Engineer: How does a nanobody grip a site where greasy helical side chains sit among charged ones, next to a loop rich in serine and proline? The target is a flavin reductase from Micromonosporaceae, possibly just one domain.

Target sequence: MSGSRSHIPSRPLWYCHSCPGVPWPCPPARASLLAEYADDRTALAVYLGSNLYEALADLHRLRPNPGPDAAAVFARFLAWAVPPRAPYWPEGEPSRNQRP

Starting nanobody: QVQLVESGGGLVQAGDSLRLACAASGITVGTYSMGWFRQAPGKEREYIARIGIIIGRKYYADSVKGRYTISRDNAKNTAYLQMNSLKPEDTANYYCAASKGPGATTRLEDYEYWGQGTQVTVSS

A model of the two together, with the target as the first chain:
């Protein structure tokens, strides 16, 4: 039953619990999250977005001036997991179905 | 500071129902996986049920499936375990736990926060 610990975040600094000094999500956490949510990438995005929101609040509380770099925290938490959006050209033919 | 406080345990007869509550502070219940575990005398702590982050998918150990229901009330920041058709074998100390880990894991080490436990005793 018991084995190696999972790669879960440790608040309030959001380092990986199992990888000392490594920001969560660490590479093993990213791999296991992609595998676990392979069939439900919306659920993955919701989970990561929830963590992102809480991490921004925690980091702001710890150092409010100048506060956390929101773009950097977004990239760390969510950008790696969100698939690229399909191109969309609102000035062009919206119904053209220019799908790759 | 995170605190989980279980309540609702007690002595009941076989066939009865009980509802356990786990009041949380220092975390938001809806953004954690909330789990219930139990430990009978002389046994290892075992997984019973889990409710997932945000979407709230519910999972149950085979031993309690169909008899127990996990739920949460985000407004009260509380998770619940409704236990029906109780058997003497359900006698145990029941623990609430919380994890930021996702997924369907039932592993004790994935839960960062634990309550003190509440005793449920089911007499025949």
């Amino acid at each position: 039953m018991s084995g190696s610990r999972s790669h879960i975040p440790s608040r309030p600094l959001w380092y990986c619990h199992s990888c000392p000094g490594v920001p969560w999500p660490c590479p093993p956490a990213r791999a296991s999250l992609l595998a676990e949510y392979a069939d439900d990438r919306t659920a993955l995005a919701v989970y990561l977005g929830s963590n992102l929101y809480e991490a921004l609040a925690d980091l702001h509380r710890l150092r409010p001036n100048p506060g956390p770099d929101a773009a950097a925290v977004f990239a760390r938490f969510l950008a790696w997991a969100v698939p690229p959006r399909a191109p969309y050209w609102p000035e062009g033919e919206p119904s053209r179905n220019q799908r790759p | 500071q995170v605190q989980l406080v279980e309540s609702g345990g007690g002595l009941v007869q076989a066939g009865d129902s009980l509802r356990l509550a786990c009041a949380a502070s220092g975390i938001t219940v809806g953004t954690y996986s909330m789990g219930w575990f139990r430990q009978a005398p002389g046994k290892e702590r075992e997984y019973i049920a889990r409710i997932g982050i945000i979407i709230g998918r519910k999972y149950y150990a085979d031993s309690v499936k169909g008899r127990y229901t996990i739920s949460r009330d985000n407004a009260k920041n509380t998770a619940y375990l409704q236990m029906n058709s109780l058997k003497p074998e359900d006698t145990a100390n029941y623990y609430c736990a919380a994890s930021k880990g996702p997924g369907a894991t039932t592993r004790l080490e994935d839960y960062e926060y634990w309550g003190q436990g509440t005793q449920v005793t089911v007499s025949s």

Analyst: It has to cover the nonpolar surface while giving buried polar groups partners. Every structure and binding effect here comes from a model, with no assay behind it. Numbering runs sequentially along each chain, not by an antibody scheme.

Engineer: The starting nanobody is our baseline. What does I55→L + R57→P in CDR2 do?

Analyst: Predicted binding is weaker. In the baseline, I55 rests on target A43 and R57 forms a salt bridge with target D40. Proline cannot keep that pairing, but the mutant has no reliable placement, so the cause is uncertain.

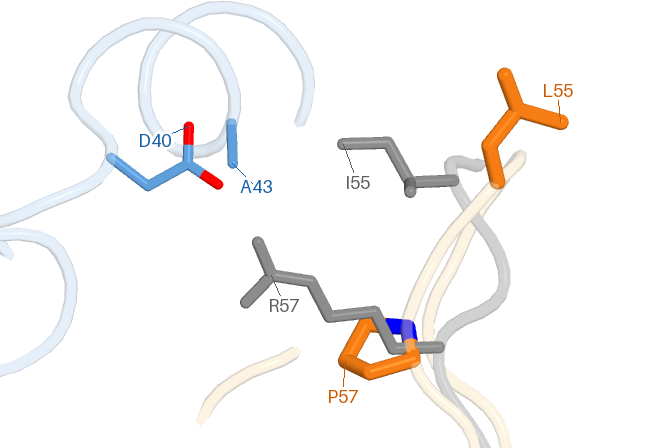
I55→L + R57→P laid onto the earlier pose near target D40 and A43, with old side chains gray, new ones orange and target residues blue. Throughout, dashed lines are the polar contacts of just the one model drawn; the text follows the consensus of the predictions, so the two can differ.

Engineer: And P102→I in CDR3?

Analyst: A predicted loss. P102 nestles against target L33, Y37 and Y47. Isoleucine is also nonpolar, yet the model cannot settle on a pose, so the contacts offer no explanation.

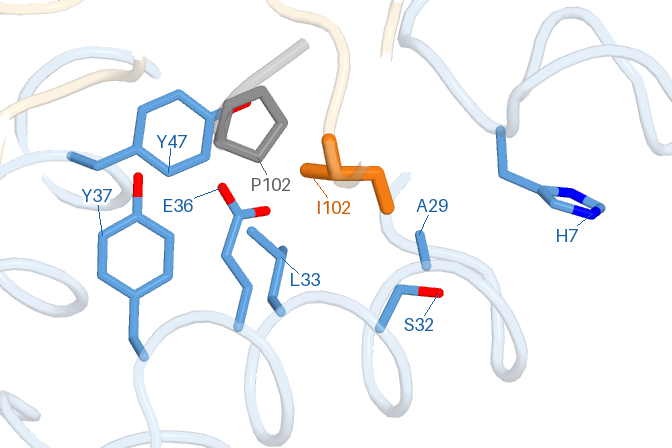
P102→I near target L33, Y37 and Y47.

Engineer: What about G101→V + P102→F + D110→Q + E112→N, all in CDR3?

Analyst: It underperforms in silico. The mutations replace the proline and D110, which hydrogen-bonds to target S6, along with residues that only graze target I8. The pose is too uncertain to single one out.

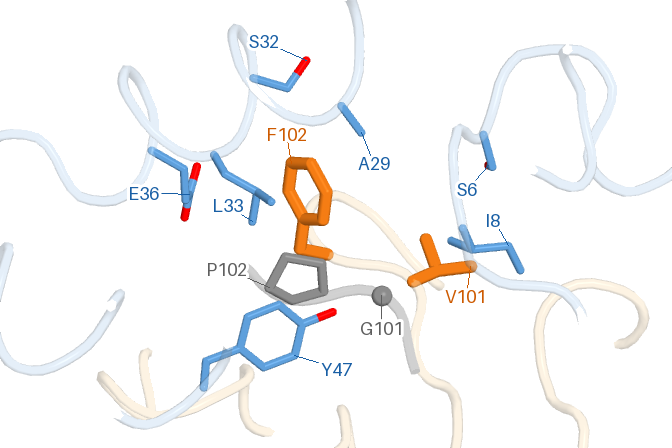
G101→V and P102→F near target I8, L33 and Y47.

Engineer: G52→L alone, in CDR2?

Analyst: Predicted binding is reduced. G52 has no lasting target contact, and the leucine mutant docks without conviction, leaving the reason open.

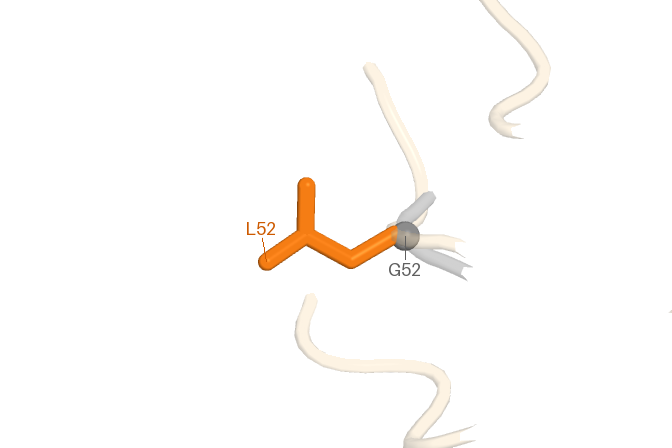
G52→L laid onto the earlier pose, with no target residue close enough to draw.

Engineer: How does I55→N fare?

Analyst: A predicted gain, making it the baseline. Position 55 moves from target A43 to Y37. Binder I54 picks up target A43 and Y47, and the backbone of binder I53 hydrogen-bonds to target Y37. That reseating of CDR2 apparently outweighs losing the links from binder R57 to target D40 and binder T31 to target E54.

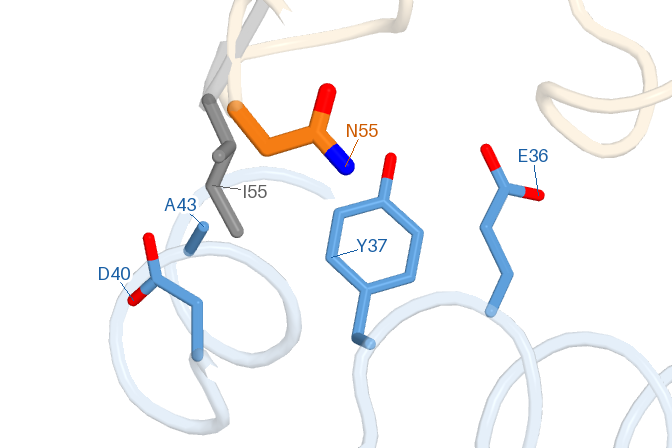
I55→N near target Y37 and A43, with the old binder laid onto the new pose.

Engineer: From there, R50→T + R57→Q + G101→F + T105→Y?

Analyst: A large predicted loss, with no trustworthy pose. The original residues all touch the target only lightly. Removing arginines near acidic target E36 could hurt, as could added bulk in CDR3.

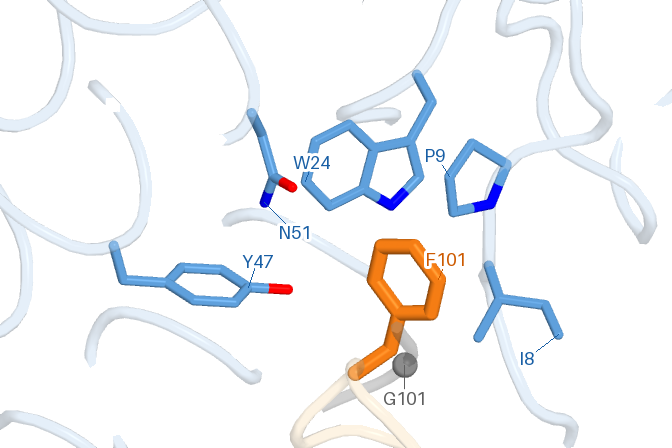
G101→F near target I8, P9 and Y47.

Engineer: What comes of I53→P + A104→S?

Analyst: Predicted binding is much stronger, and both mutations enter the baseline. P53 keeps the backbone hydrogen bond to target Y37 and the packing on Y47, while S104 gives up alanine's backbone bond to target E36. Binder K100 adds contacts with target S50 and N51. Proline may stiffen CDR2 in a useful shape, though neither mutation is isolated.

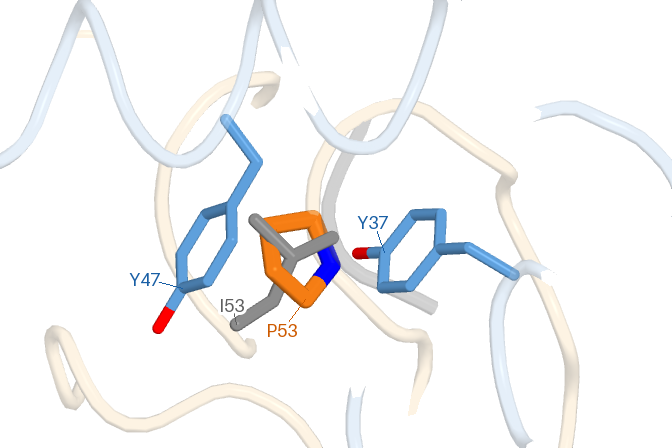
I53→P beside target Y37 and Y47.

Engineer: Now G52→L + P102→I + T105→L + E112→Q?

Analyst: It outperforms in silico and becomes the baseline. L52 now leans on target E36, and I102 covers target L33, E36 and Y47, where proline by this stage covers only L33. The L105 backbone hydrogen-bonds to target S6, while Q112 merely brushes target I8. G52→L and P102→I each lose alone in the starting nanobody, so their value seems to depend on the surrounding residues.

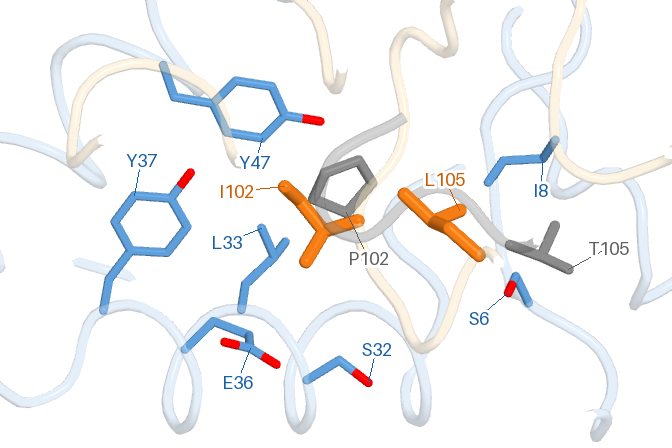
P102→I and T105→L near target S6, L33, E36 and Y47.

Engineer: What about Y32→R in CDR1 + D110→Y?

Analyst: Predicted binding is much weaker. Binder Y32 hydrogen-bonds to target R11 and E54; arginine pairs with E54 but brings positive charge close to R11. Y110 spreads over target S6, I8 and H17, sacrificing aspartate's hydrogen bond to S6.

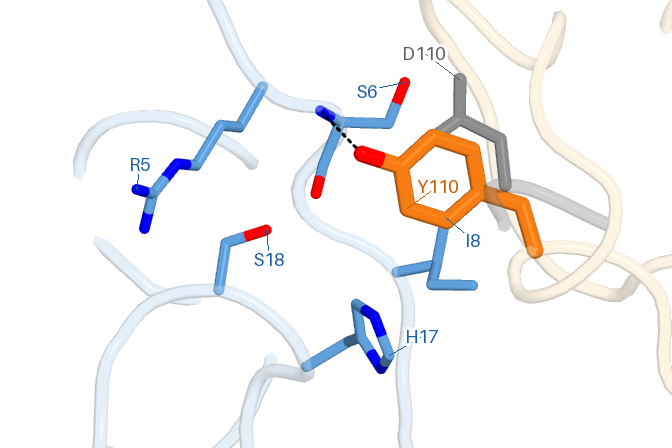
D110→Y near target S6, I8 and H17.

Engineer: And Y32→R by itself?

Analyst: That alone gives a large predicted loss. The salt bridge to target E54 forms, but repulsion from R11 probably outweighs it, and binder K100 loses contacts with target S50 and N51. A neutral hydroxyl can serve both charges, which arginine cannot.

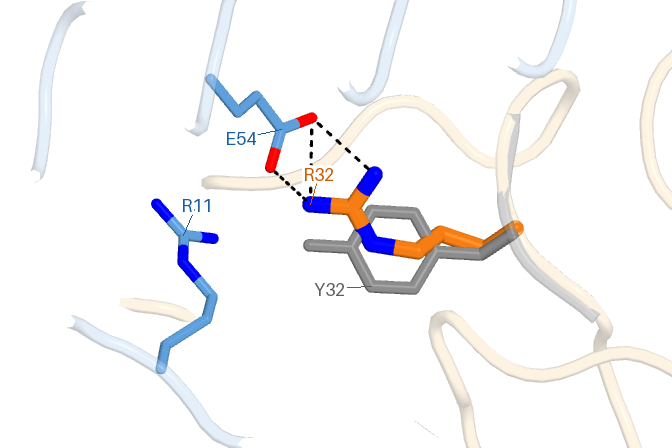
Y32→R beside target R11 and E54.

Engineer: How about P53→Q + I102→F?

Analyst: It underperforms badly in silico. Q53 stays on target Y47 but loses the backbone bond to Y37. F102 leaves target E36 and Y47 for A29 and S32, keeping L33, and the whole pose shifts. The ring may be too bulky there, though glutamine could share the blame.

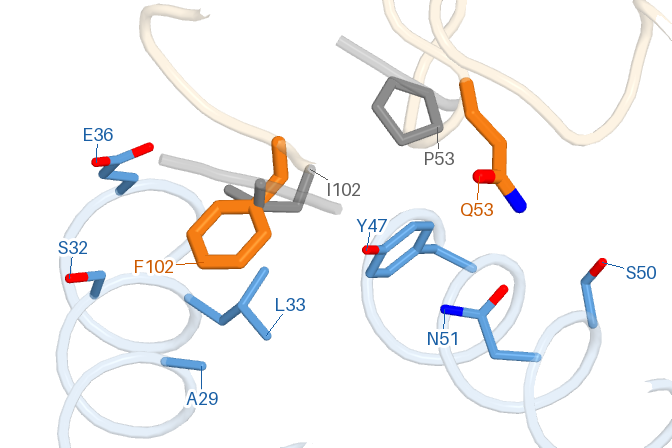
P53→Q + I102→F near target A29, S32, L33 and Y47.

Engineer: Then G101→Y + L105→F?

Analyst: Predicted binding is sharply reduced. Tyrosine presses on target I8, P9 and W14, where glycine hardly touches anything, and F105 loses the backbone bond to target S6. The binder moves, and its Y32 lets go of target R11 and E54. The new packing seems to cost established hydrogen bonds.

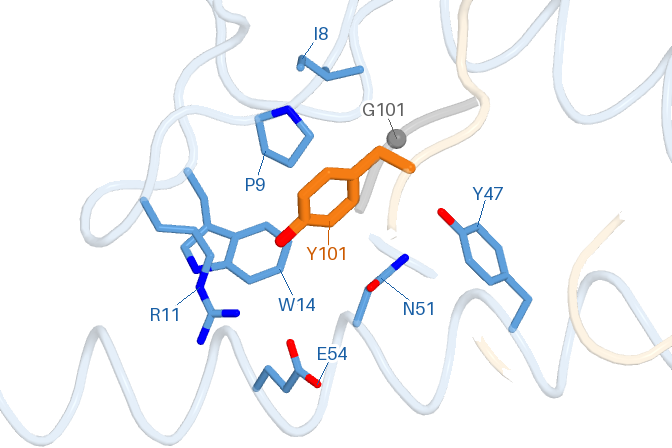
G101→Y near target I8, P9 and W14.

Engineer: What does Y32→R + I102→N give?

Analyst: A large predicted loss. R32 sits near target R11, now without a salt bridge to E54. Polar N102 retains target Y47 but drops L33 and E36. Since Y32→R is so costly alone, asparagine's share is unclear.

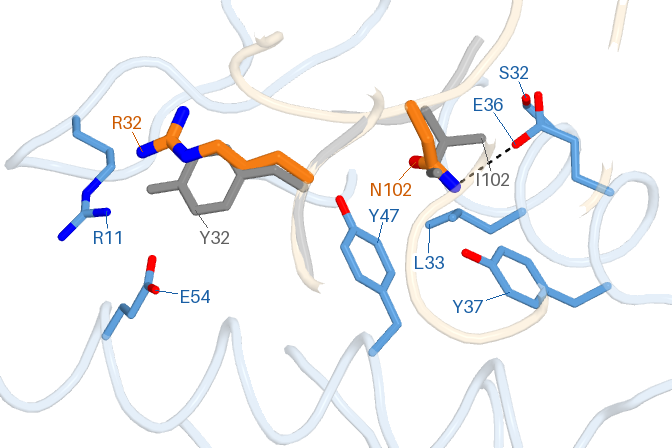
Y32→R + I102→N near target R11, L33, Y47 and E54.

Engineer: And L52→F + I54→W + S99→T + K100→R?

Analyst: Predicted binding is far weaker. F52, W54 and T99 keep their predecessors' partners. R100 still hydrogen-bonds to target Y47, S50 and N51, but lacks lysine's packing on P9 and W14 and its salt bridge with E54. Binder Y32 also loses target R11 and E54. Arginine's broader head is a plausible culprit, though not isolated.

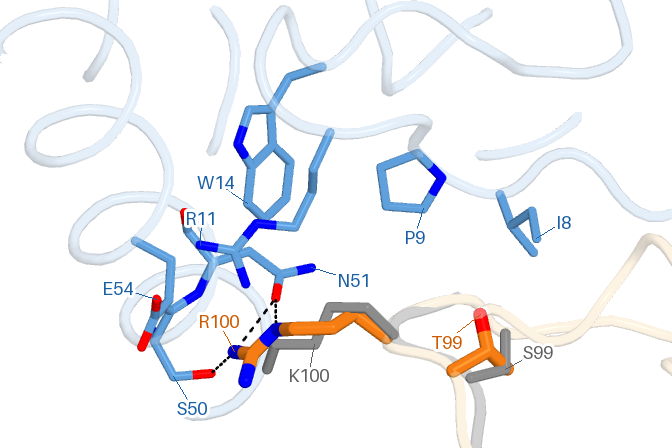
S99→T and K100→R near target P9, W14, N51 and E54.

Engineer: What about G101→Y + T106→H?

Analyst: This underperforms heavily in silico. Y101 lies along target S6, H7 and I8, while histidine loses threonine's hydrogen bond to the target G3 backbone. Binder L105 loses its bond to target S6 too. Again, extra contact at 101 comes with broken bonds elsewhere.

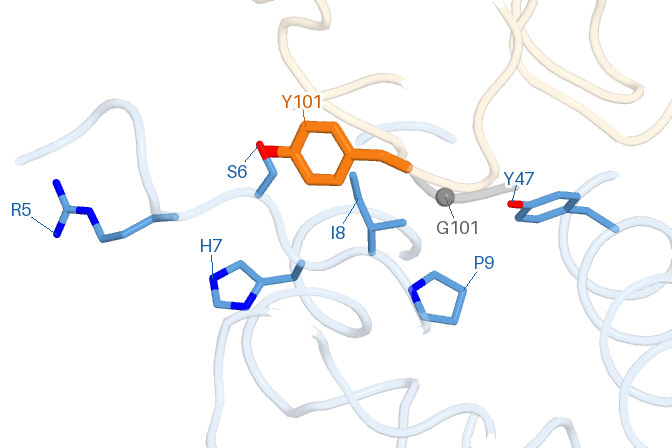
G101→Y near target S6, H7 and I8.

Engineer: How does T31→D + Y32→G + P53→A + S99→Y do?

Analyst: Predicted binding is greatly reduced, and no dependable pose emerges. In the baseline, T31 touches target S50, Y32 bridges target R11 and E54, and P53 meets target Y37 and Y47. Changing them together, with added bulk at 99, obscures the cause.

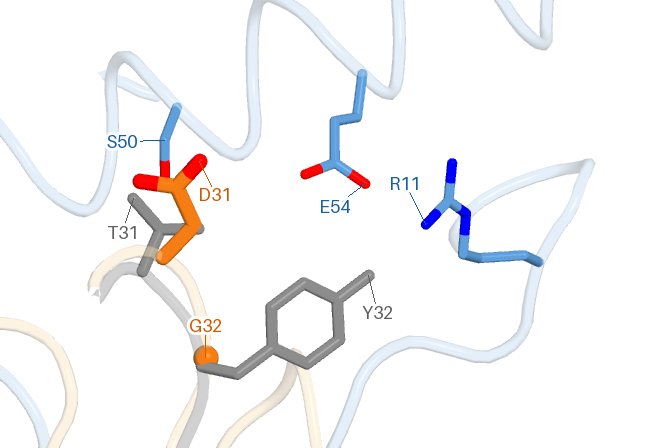
T31→D and Y32→G laid onto the earlier pose near target R11, S50 and E54.

Engineer: And P53→G + R107→G?

Analyst: A predicted loss. G53 keeps the backbone bond to target Y37 but has no side chain to lay on Y47, and G107 leaves target G3. New CDR3 backbone bonds evidently do not compensate.

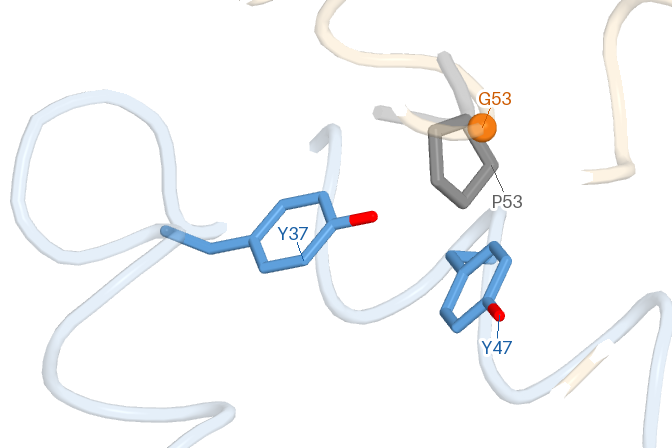
P53→G beside target Y37 and Y47.

Engineer: What about R50→Q + L52→F?

Analyst: Predicted binding is weaker. F52 still meets target E36, but Q50 loses arginine's faint contact with it, and binder Y59 no longer bonds to or packs against it. Either lost charge or added bulk could disturb that cluster.

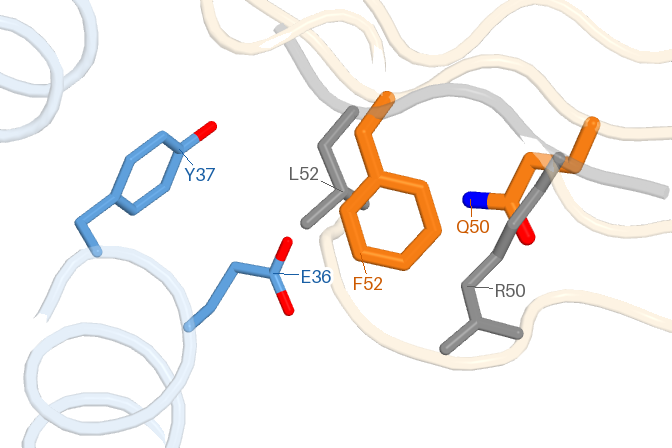
R50→Q + L52→F near target E36 and Y37.

Engineer: And P53→G + L105→T?

Analyst: It underperforms in silico. G53 releases target Y37 and Y47, T105 releases target S6, and binder L52 and N55 lose contacts around target E36. Both glycine mutants fit the idea that proline steadies CDR2, though each carries another mutation.

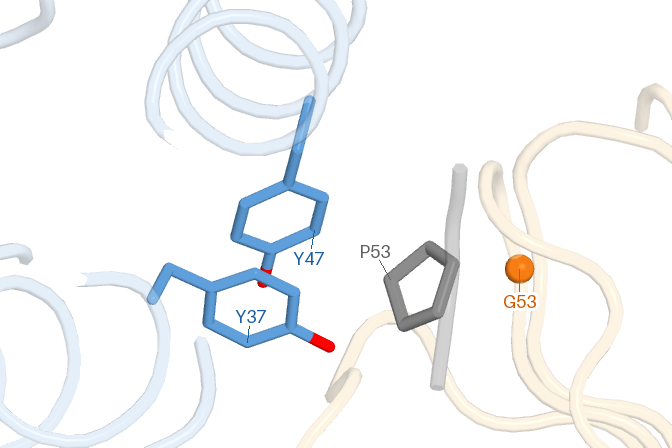
P53→G near target Y37 and Y47.

Engineer: Which design comes out best overall?

Analyst: The one carrying G52→L + I53→P + I55→N + P102→I + A104→S + T105→L + E112→Q. Its predicted binding is much stronger than the starting nanobody's, with a confidently modelled interface.

Final nanobody: QVQLVESGGGLVQAGDSLRLACAASGITVGTYSMGWFRQAPGKEREYIARILPINGRKYYADSVKGRYTISRDNAKNTAYLQMNSLKPEDTANYYCAASKGIGSLTRLEDYQYWGQGTQVTVSS

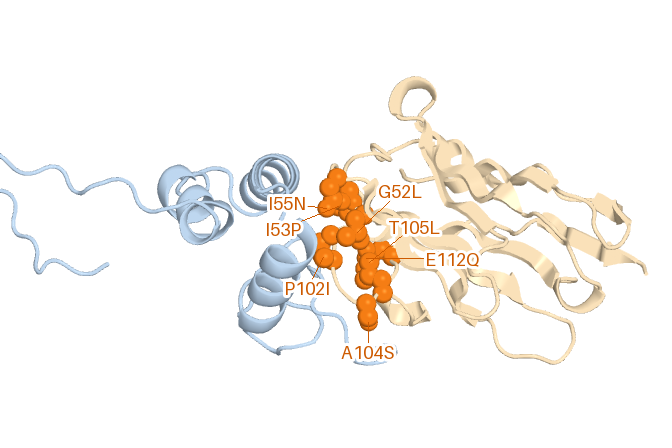
The final complex, with the target pale blue, the binder pale orange and side chains that differ from the start as orange spheres.

Engineer: So what does this target want?

Analyst: The predictions favor moderately sized nonpolar side chains on its helical face: binder P53, I54 and, in this setting, I102, covering target L33, A43, V46 and Y47. Target E36 is enclosed by binder L52, N55, R57 and Y59, combining packing, hydrogen bonds and a salt bridge.

They also favor neutral Y32 on the binder to bridge target R11 and E54, and slender K100 to pass target P9 and W14 and reach S50, N51 and E54. Binder D110 and the L105 backbone hold target S6.

The clearest thing to avoid is positive charge at binder position 32. With less certainty, since these appear only in combinations, the predictions disfavor aromatic bulk at 52, 101 and 102, glycine at 53 and arginine at 100.